Client: The target is the competence/damage-inducible domain protein CinA from Mobiluncus mulieris, possibly one domain of it, and the binder is a 65-residue minibinder.
Target sequence: MNSTTPKPDEPNLGEAMDSPQLVATLLAQLARRGWKLAGAESLTGGMITSTIVDVPGASEVLLGGVVTYTDAIKNQVLGVSETLLETYTAYSGECALAMAAGARKLFGAEIAFAATGVAGPGSDQGFNPGIGFVACVSPSSSRIRSLRLPADWERGRIREAFTRAALDLIHEVLATDTGRNPVLGLPR
Starting binder: MKLNAEEAAERFKRLSKEIPEISATVKVDDEGEGSIKEVDITIKNADVDIAKVSEVMDVVRRFLQ

Predicted starting complex, target first:
């Protein structure tokens, strides 16, 4: 079991931050490292980027984001290969990883996020609503996280859950990737 | 074919020996009696071949059916 159980009826500052607190933490960590952040969104439609922008200080860290909603635009803007999209669909970890890598390159960021999945209502290409992936690419590592949310959730709730998952993943990457060379204090 | 969490962990363990730069962990859904809620994949090297990522993702896809 890898889940964290929050305490009932109390502010949960030690186990779960609200999204503005989480973003403020991410921005401070990125500013300290001198890292810039970028992203690529599909089903979330700009919600991840917008959530980051809501927090003062975002302009020091966030370079930008793109909403690559169709397969053609994922290819044209981010360089996600047509073969990848044909083989695995947009609803794949491979696609999420490629989108994040593409955004990192497009913006010249040190770290980038991506989200792709089925928001619903209704299935797409054999995938139920709530199925998809978030990814985060940093200088020394990359992460992919699957999501399988209840298929009967409303579209907006699914998009919000993917948004939170992307923020959580960035946070976890920053917690494990110091960006330092222990001998010289330089990025790896 | 669907895999349960124990089978998934076993397959990821074997893959980590063959592809040491990639690791995967699973989170189970307490309400689903151990059904898989989430898979988290870490790639330690920026030069990882997409074919290797896809081998790991093939296992993931068997959970998400």
């Amino acid at each position: 079991m890898n889940s964290t159980t929050p305490k009932p009826d109390e502010p949960n500052l030690g186990e779960a931050m609200d999204s503005p607190q989480l973003v403020a933490t991410l921005l401070a960590q990125l500013a300290r490292r001198g890292w810039k952040l970028a992203g690529a969104e599909s089903l979330t439609g700009g919600m991840i980027t917008s959530t980051i922008v809501d927090v003062p200080g975002a302009s020091e860290v966030l370079l930008g984001g793109v909403v690559t909603y169709t397969d053609a635009i994922k290819n044209q803007v981010l360089g996600v290969s047509e073969t990848l999209l044909e083989t695995y669909t947009a609803y794949s970890g491979e696609c999420a990883l490629a989108m994040a890598a593409g955004a990192r390159k497009l913006f010249g960021a040190e770290i980038a996020f991506a989200a792709t999945g089925v928001a619903g209502p209704g299935s797409d290409q054999g995938f139920n609503p709530g199925i998809g992936f978030v990814a985060c690419v940093s200088p020394s590592s990359s992460r992919i996280r699957s999501l399988r949310l209840p298929a009967d959730w409303e579209r907006g709730r699914i998009r919000e859950a993917f948004t939170r998952a992307a923020l959580d993943l960035i946070h976890e990457v920053l917690a494990t990737d110091t960006g330092r060379n222990p001998v010289l204090g330089l990025p790896r | 074919m669907k895999l349960n969490a124990e089978e998934a962990a076993e397959r990821f363990k074997r893959l980590s020996k063959e592809i040491p730069e990639i690791s995967a962990t699973v989170k189970v859904d307490d309400e689903g009696e151990g059904s898989i809620k989430e898979v988290d994949i870490t790639i330690k090297n920026a030069d990882v071949d997409i074919a290797k990522v896809s081998e790991v993702m093939d296992v993931v896809r068997r959970f998400l059916q």
Both the structures and the verdicts on binding here are computed by a model from predicted interfaces, not measured.

Client: First, p.Arg61Glu + p.Phe63Tyr, both in the binder's helix 2. Arg61 packs on the target's Tyr88 and forms a salt bridge with its Glu94; Phe63 makes a backbone hydrogen bond to target Arg148. Is this mutant a better binder than the incumbent?

Consultant: No, it's predicted to be the poorer binder, so the incumbent stays. Glu61 only grazes the target's Phe133 and Arg148, and Tyr63 holds nothing steadily. A negative side chain probably can't replace arginine beside the target's negative Glu94.

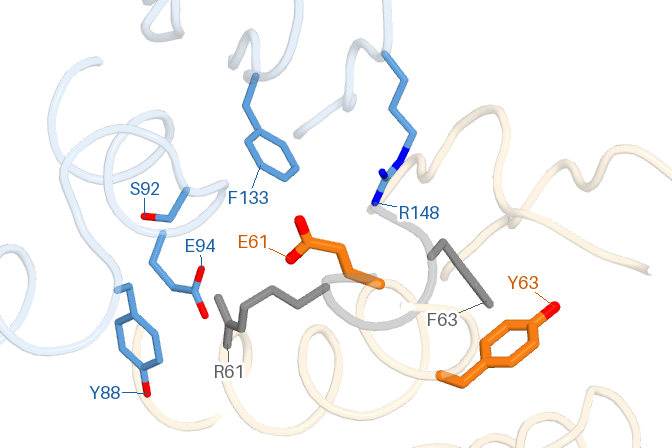
p.Arg61Glu and p.Phe63Tyr near target Tyr88, Glu94, Phe133 and Arg148, with old side chains gray, new ones orange and target residues blue. These views use one predicted model apiece and draw its polar contacts as dashes; the description keeps to bonds found in a majority of the models.

Client: Next, p.Asn4Ser + p.Ala46Pro, both in loops. Neither old residue has a steady target contact. Does binding get worse or better?

Consultant: Better, the model predicts, and both edits carry forward. Pro46 now packs on the target's Ser140, while Ser4 still touches nothing. The extra contact may help, but the edits aren't tested apart.

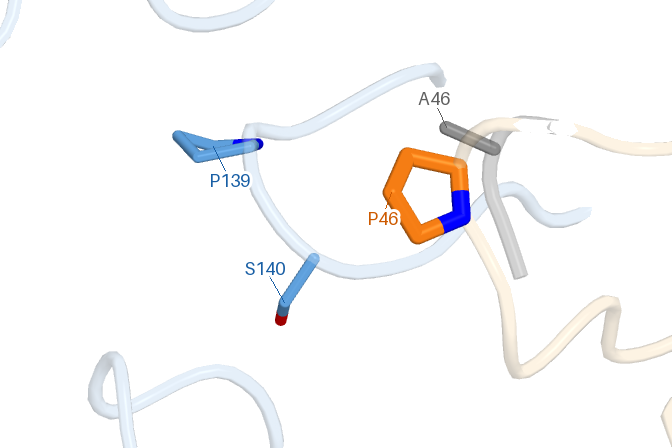
p.Ala46Pro beside target Pro139 and Ser140.

Client: Now p.Ile43Ser + p.Pro46Tyr. Ile43, in strand 2, packs on the target's Leu97 and Ser142 and pairs with Ser142 through the backbone. Pro46 packs on Ser140. Could this boost the binder's avidity?

Consultant: No, it's predicted to reduce binding by a large margin; the incumbent stands. Ser43 keeps only the backbone pairing. Tyr46 gains packing on the target's Arg104, Ser138 and Pro139, plus a backbone bond to Arg104. Small, polar serine probably gives up hydrophobic contact that Tyr46 doesn't repay.

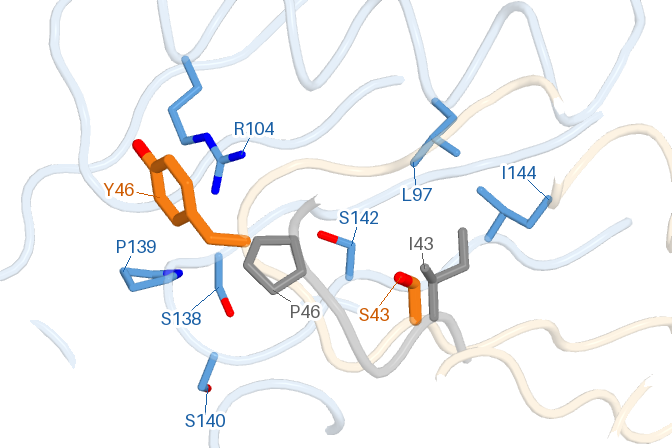
p.Ile43Ser and p.Pro46Tyr near target Leu97, Arg104, Pro139 and Ser142.

Client: What about p.Pro20Tyr + p.Val39Ser? Pro20 sits in a loop away from the target; Val39, in strand 2, bonds to the target's Ser146 through its backbone. Is the mutant better than the incumbent?

Consultant: No, it's predicted to be far poorer, and it's dropped. Yet Ser39 keeps those backbone bonds and adds a hydrogen bond to Ser146, and Tyr20 touches nothing. Binder residues Ile41 and Ile43 lose packing, but the contacts at the edited positions don't explain the drop.

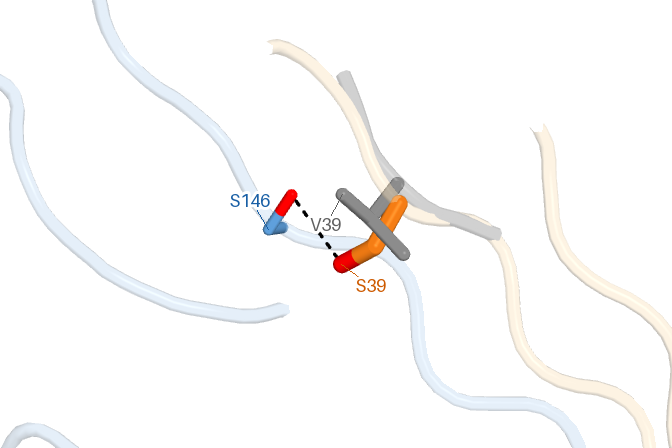
p.Val39Ser beside target Ser146.

Client: And p.Lys2Glu + p.Pro20Thr, two loop positions with no steady target contact? Worse or better?

Consultant: Much worse, by prediction, so neither edit is kept. Both new residues remain clear of the target. Ile41 and Ile43 again lose some packing, but nothing at the interface shows why these distant edits would cause that.

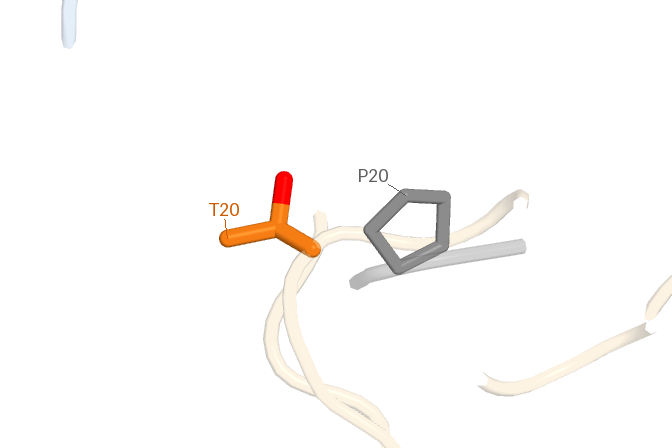
p.Pro20Thr, with the old binder laid onto the new pose and no target residue close enough to be drawn.

Client: Then p.Asp40Tyr + p.Asn45Leu. Asp40, in strand 2, forms salt bridges with the target's Arg143 and Arg145 but lies near its like-charged Glu172. Asn45, in a loop, grazes Ser140. Could this mutant boost avidity?

Consultant: No, binding is predicted to stay about level, and the incumbent is retained. Tyr40 packs on and hydrogen-bonds to the target's Arg145; Leu45 still only grazes Ser140. A polar aromatic side chain can plausibly hold an arginine without a full charge.

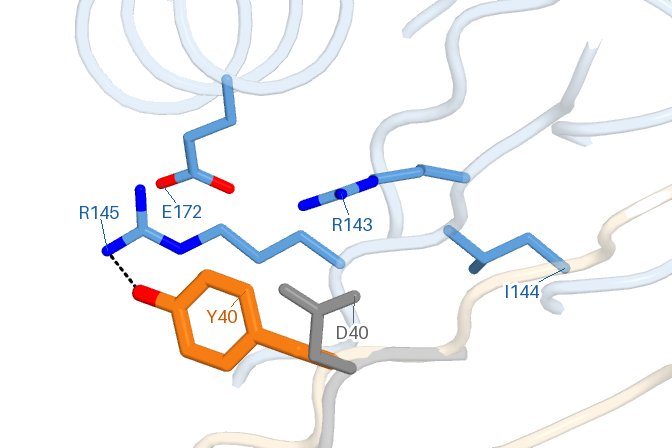
p.Asp40Tyr near target Arg143, Arg145 and Glu172.

Client: Consider p.Asp40Asn + p.Ile43Glu. Asp40 has the arginine salt bridges just described; Ile43 packs on the target's Leu97 and Ser142 and pairs with Ser142. Is this the better binder?

Consultant: No, it's predicted to be much poorer, so the incumbent holds. Asn40 packs on and hydrogen-bonds to Arg145, without the salt bridges. Glu43 keeps only its backbone pairing. A charged side chain is probably a bad match for the hydrophobic patch at Leu97, though Asn40 may contribute.

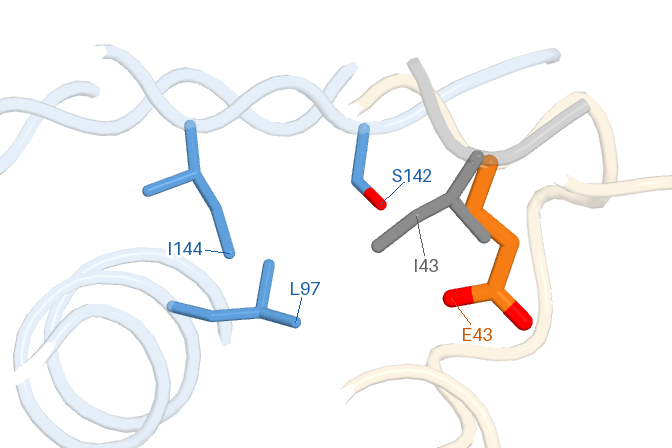
p.Ile43Glu near target Leu97, Ser142 and Ile144.

Client: Take p.Ser16Trp + p.Arg61Leu. Ser16, in helix 1, has no steady contact; Arg61 packs on the target's Tyr88 and bridges to Glu94. Worse or better?

Consultant: Far worse, the model expects, and neither edit is adopted. Trp16 and Leu61 both lack steady target contacts. Leucine has no charge to pair with Glu94, a likely part of the loss, though Trp16 can't be excluded.

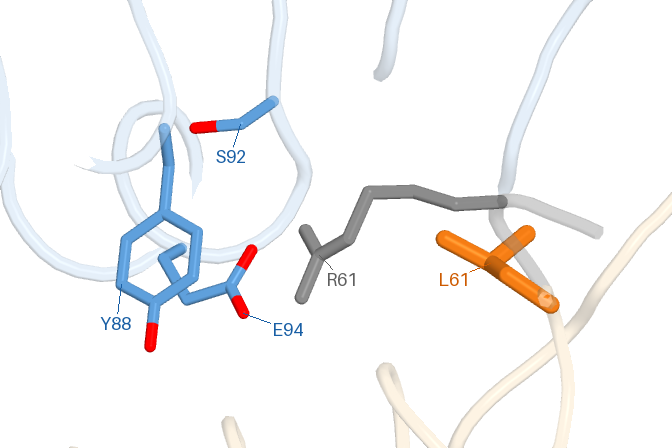
p.Arg61Leu near target Tyr88, Ser92 and Glu94.

Client: Now p.Gly34Asp + p.Val48Pro, both in loops. Gly34 grazes the target's Pro150, and Val48 has no steady contact. Could they boost avidity?

Consultant: Yes, they're predicted to improve binding, and both join the incumbent. Asp34 packs on Pro150, despite like charge near the target's Asp152; Pro48 grazes Leu97 and Ser142. The binder's Asn45 also gains backbone bonds with Ser142, which may help, but credit can't be divided between the edits.

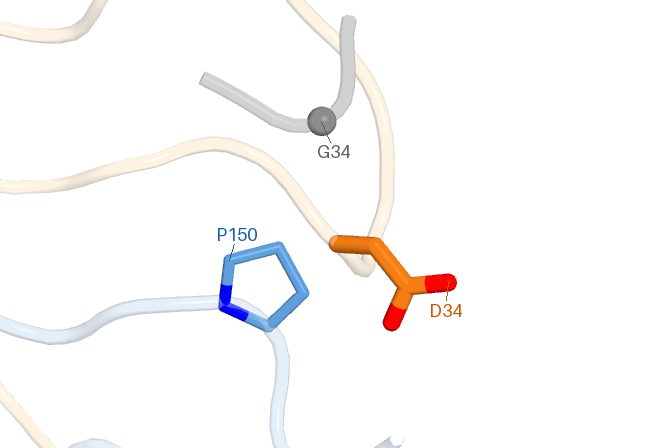
p.Gly34Asp beside target Pro150.

Client: On that new incumbent, p.Glu33Tyr + p.Ile43Val. Glu33, in a loop, makes a backbone bond to the target's Arg148; Ile43 packs on and pairs with Ser142. Is the mutant better?

Consultant: No, they're predicted to be on par, so the incumbent remains. Val43 keeps both contacts with Ser142. Tyr33 loses its bond, while the binder's Asp34 gains a salt bridge with Arg148. Valine is only slightly smaller than isoleucine and still hydrophobic, which probably makes it an easy swap.

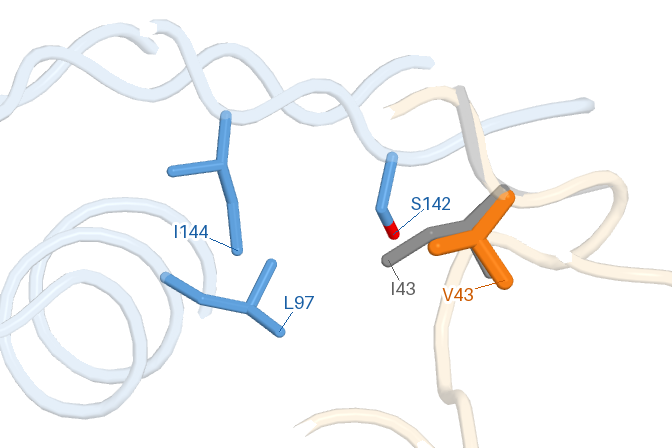
p.Ile43Val near target Leu97, Ser142 and Ile144.

Client: Next, p.Lys37Ala + p.Val39Trp in strand 2. Lys37 pairs with the target's Arg148 through the backbone and packs on it, despite their like charges. Val39 pairs with Ser146. Does binding improve or decline?

Consultant: It declines sharply, by prediction, and the incumbent stays. Ala37 merely grazes Ser146 and Arg148; Trp39 keeps its pairing and adds packing on Ser146. Alanine's short side chain offers less to pack with, a possible cause, but Trp39 may share the blame.

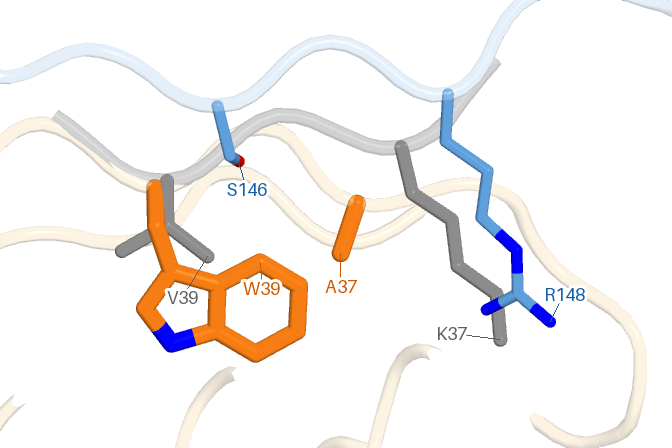
p.Lys37Ala and p.Val39Trp near target Ser146 and Arg148.

Client: And p.Ser35Asp + p.Val53Gln? Ser35, in a loop, makes a backbone bond to the target's Arg148; Val53, in helix 2, packs on Leu97. Could avidity rise?

Consultant: No, it's predicted to fall a long way, and both edits are discarded. Asp35 keeps its backbone bond, while Gln53 barely touches Glu94 and Leu97. Polar glutamine probably suits leucine less well than valine does, though the two edits remain entangled.

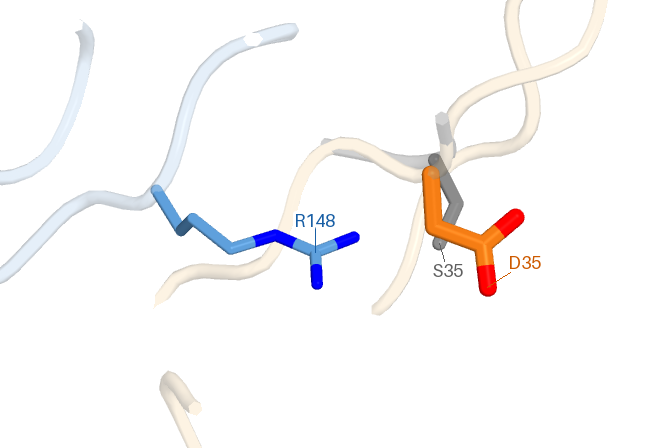
p.Ser35Asp beside target Arg148.

Client: Consider p.Ile36Leu + p.Glu38Lys + p.Arg61Lys. In strand 2, Ile36 packs on the target's Leu149, Pro150 and Trp153, while Glu38 packs on Arg145 and Leu147 and bridges to Arg145. Arg61 packs on Tyr88 and bridges to Glu94. Is this mutant better?

Consultant: No, it's predicted to be poorer, so the incumbent stands. Leu36 keeps only Pro150, Lys38 grazes Ser146, and Lys61 keeps the salt bridge but not Tyr88. Putting positive Lys38 near the target's positive Arg145 is probably unfavorable, but the trio can't be separated.

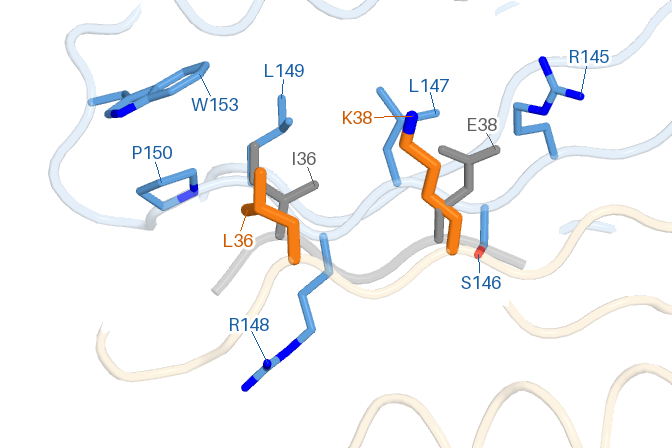
p.Ile36Leu and p.Glu38Lys near target Arg145, Leu147, Leu149, Pro150 and Trp153.

Client: Then p.Pro46Gly + p.Asp47Glu + p.Leu64Phe. Pro46 packs on the target's Pro139 and Ser140 and makes a backbone bond to Ser142. Loop residue Asp47 grazes Ser142. Leu64, in helix 2, packs on Phe133, Ser146 and Leu147. Worse or better?

Consultant: Most likely neither, so the incumbent is unchanged. Gly46 and Glu47 have no steady contact; Phe64 packs on Ser146, Leu147 and Arg148. Phenylalanine is also hydrophobic, and its packing may offset the loop's losses.

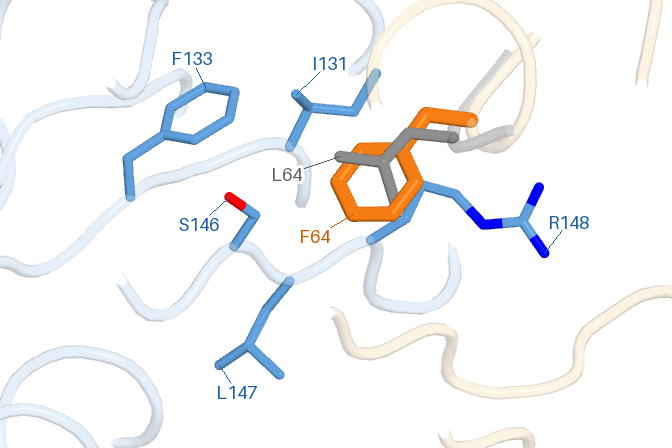
p.Leu64Phe near target Phe133, Ser146, Leu147 and Arg148.

Client: What of p.Glu38Gln + p.Pro46Arg? Glu38 packs on the target's Arg145 and Leu147 and bridges to Arg145; Pro46 has the contacts just described. Could this boost avidity?

Consultant: No, binding is predicted to hold roughly level, and the incumbent stays. Gln38 keeps the packing but loses the salt bridge. Arg46 keeps its backbone bond and packs on Arg104, Val137 and Pro139, despite like charge near Arg104. That added packing may compensate for the lost charge pair.

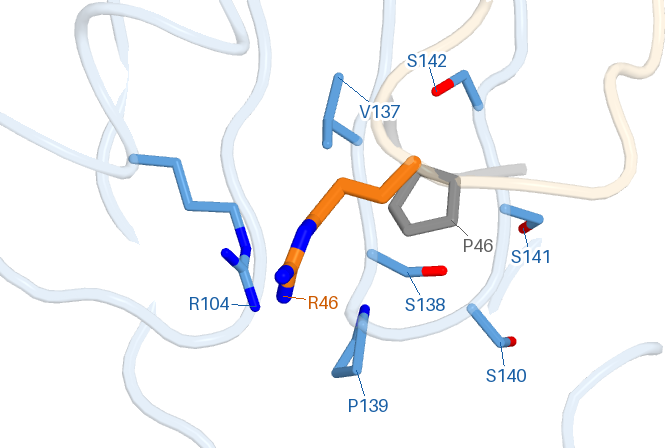
p.Pro46Arg near target Arg104, Val137, Pro139 and Ser142.

Client: Now p.Asn45Gly + p.Pro48Val. Asn45 makes backbone bonds with the target's Ser142; Pro48 grazes Leu97 and Ser142. Is the mutant better than the incumbent?

Consultant: No, the prediction puts them on par, and neither edit is taken up. Gly45 pairs with Ser140 instead, and Val48 grazes the same two residues. Asn45 bonds through its backbone, so losing its side chain probably costs little.

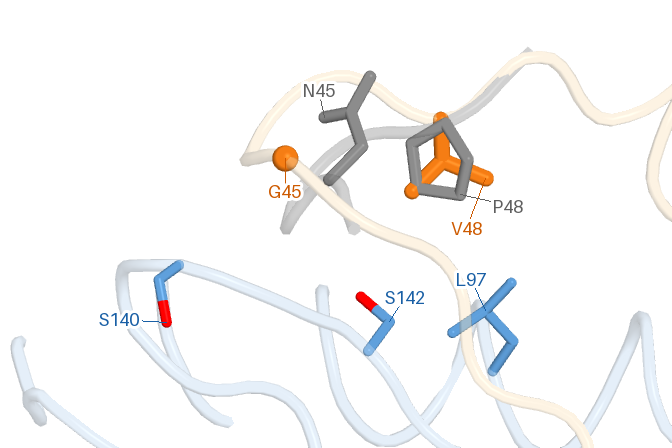
p.Asn45Gly and p.Pro48Val near target Leu97, Ser140 and Ser142.

Client: Take p.Ala9Glu + p.Asp30Gly + p.Leu64Ile. Ala9, in helix 1, and Asp30, in a loop, have no steady contact; Leu64 packs on the target's Phe133, Ser146 and Leu147. Worse or better?

Consultant: Better, by prediction, and all three edits carry forward. Ile64 packs on Ser146, Leu147 and Arg148, giving up Phe133. Glu9 and Gly30 still touch nothing. Ile64 stays hydrophobic, but the contacts don't show which edit brings the gain.

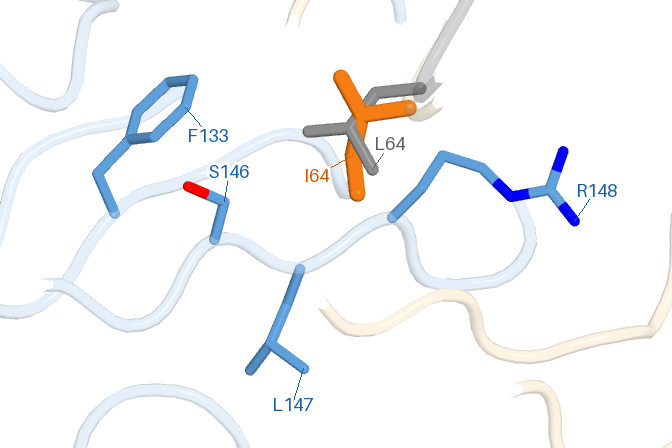
p.Leu64Ile near target Phe133, Ser146, Leu147 and Arg148.

Client: On this incumbent, p.Lys44Arg + p.Asn45His + p.Arg61Tyr. Loop residue Lys44 grazes the target's Ser140, Asn45 bonds with Ser142 through its backbone, and Arg61 packs on Tyr88 and bridges to Glu94. Could avidity rise?

Consultant: No, it's predicted to stay about level, so the incumbent is kept. Arg44 grazes Ser140 and Leu184, and His45 pairs with Ser140 and Ser142. Tyr61 packs on Ser92, Glu94 and Phe133, and hydrogen-bonds to Glu94 and to Gly93's backbone. Tyrosine's polar, aromatic side chain plausibly stands in for arginine.

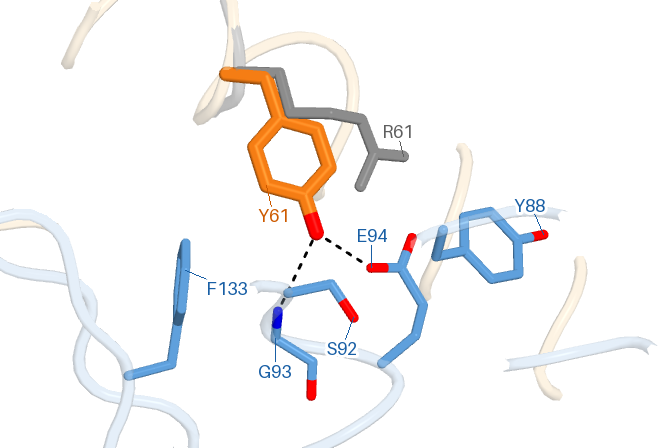
p.Arg61Tyr near target Tyr88, Ser92, Gly93, Glu94 and Phe133.

Client: Which design comes out on top?

Consultant: The incumbent does, carrying p.Asn4Ser, p.Ala9Glu, p.Asp30Gly, p.Gly34Asp, p.Ala46Pro, p.Val48Pro and p.Leu64Ile. It's predicted to bind far better than the starting design, through a confidently modelled interface.
Best design: MKLSAEEAEERFKRLSKEIPEISATVKVDGEGEDSIKEVDITIKNPDPDIAKVSEVMDVVRRFIQ

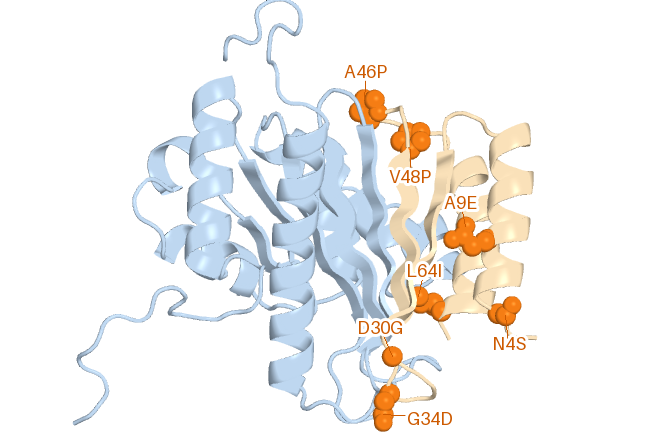
The whole final complex, target pale blue and binder pale orange, with side chains that differ from the start as orange spheres.

Client: So what does this target want from a binder?

Consultant: The predictions favor a strand, binder residues 36 to 43, paired with the target's 142 to 148 stretch, and a helix packed alongside. At 43, keep isoleucine or valine; the serine and glutamate mutants both fall far, though each has a partner edit. At 36 and 53, hydrophobic side chains look sensible, with isoleucine and valine the safest choices.

The target's arginines favor acidic or polar partners. Glutamate or glutamine serves at 38, and aspartate or tyrosine at 40; avoid lysine at 38. Lys37 nevertheless packs on Arg148, so trimming it to alanine is risky.

At 61, choose arginine or tyrosine to engage Glu94, and avoid glutamate or leucine. Lysine keeps the salt bridge, but its mutant is poorer and the cause is unresolved. At 64, leucine, isoleucine and phenylalanine all seem workable.

The loop at 45 and 46 is forgiving: proline, glycine and arginine all appear in competitive designs at 46. Finally, leave Pro20 alone. Both mutants that change it are predicted to be far worse, for reasons the contacts don't reveal.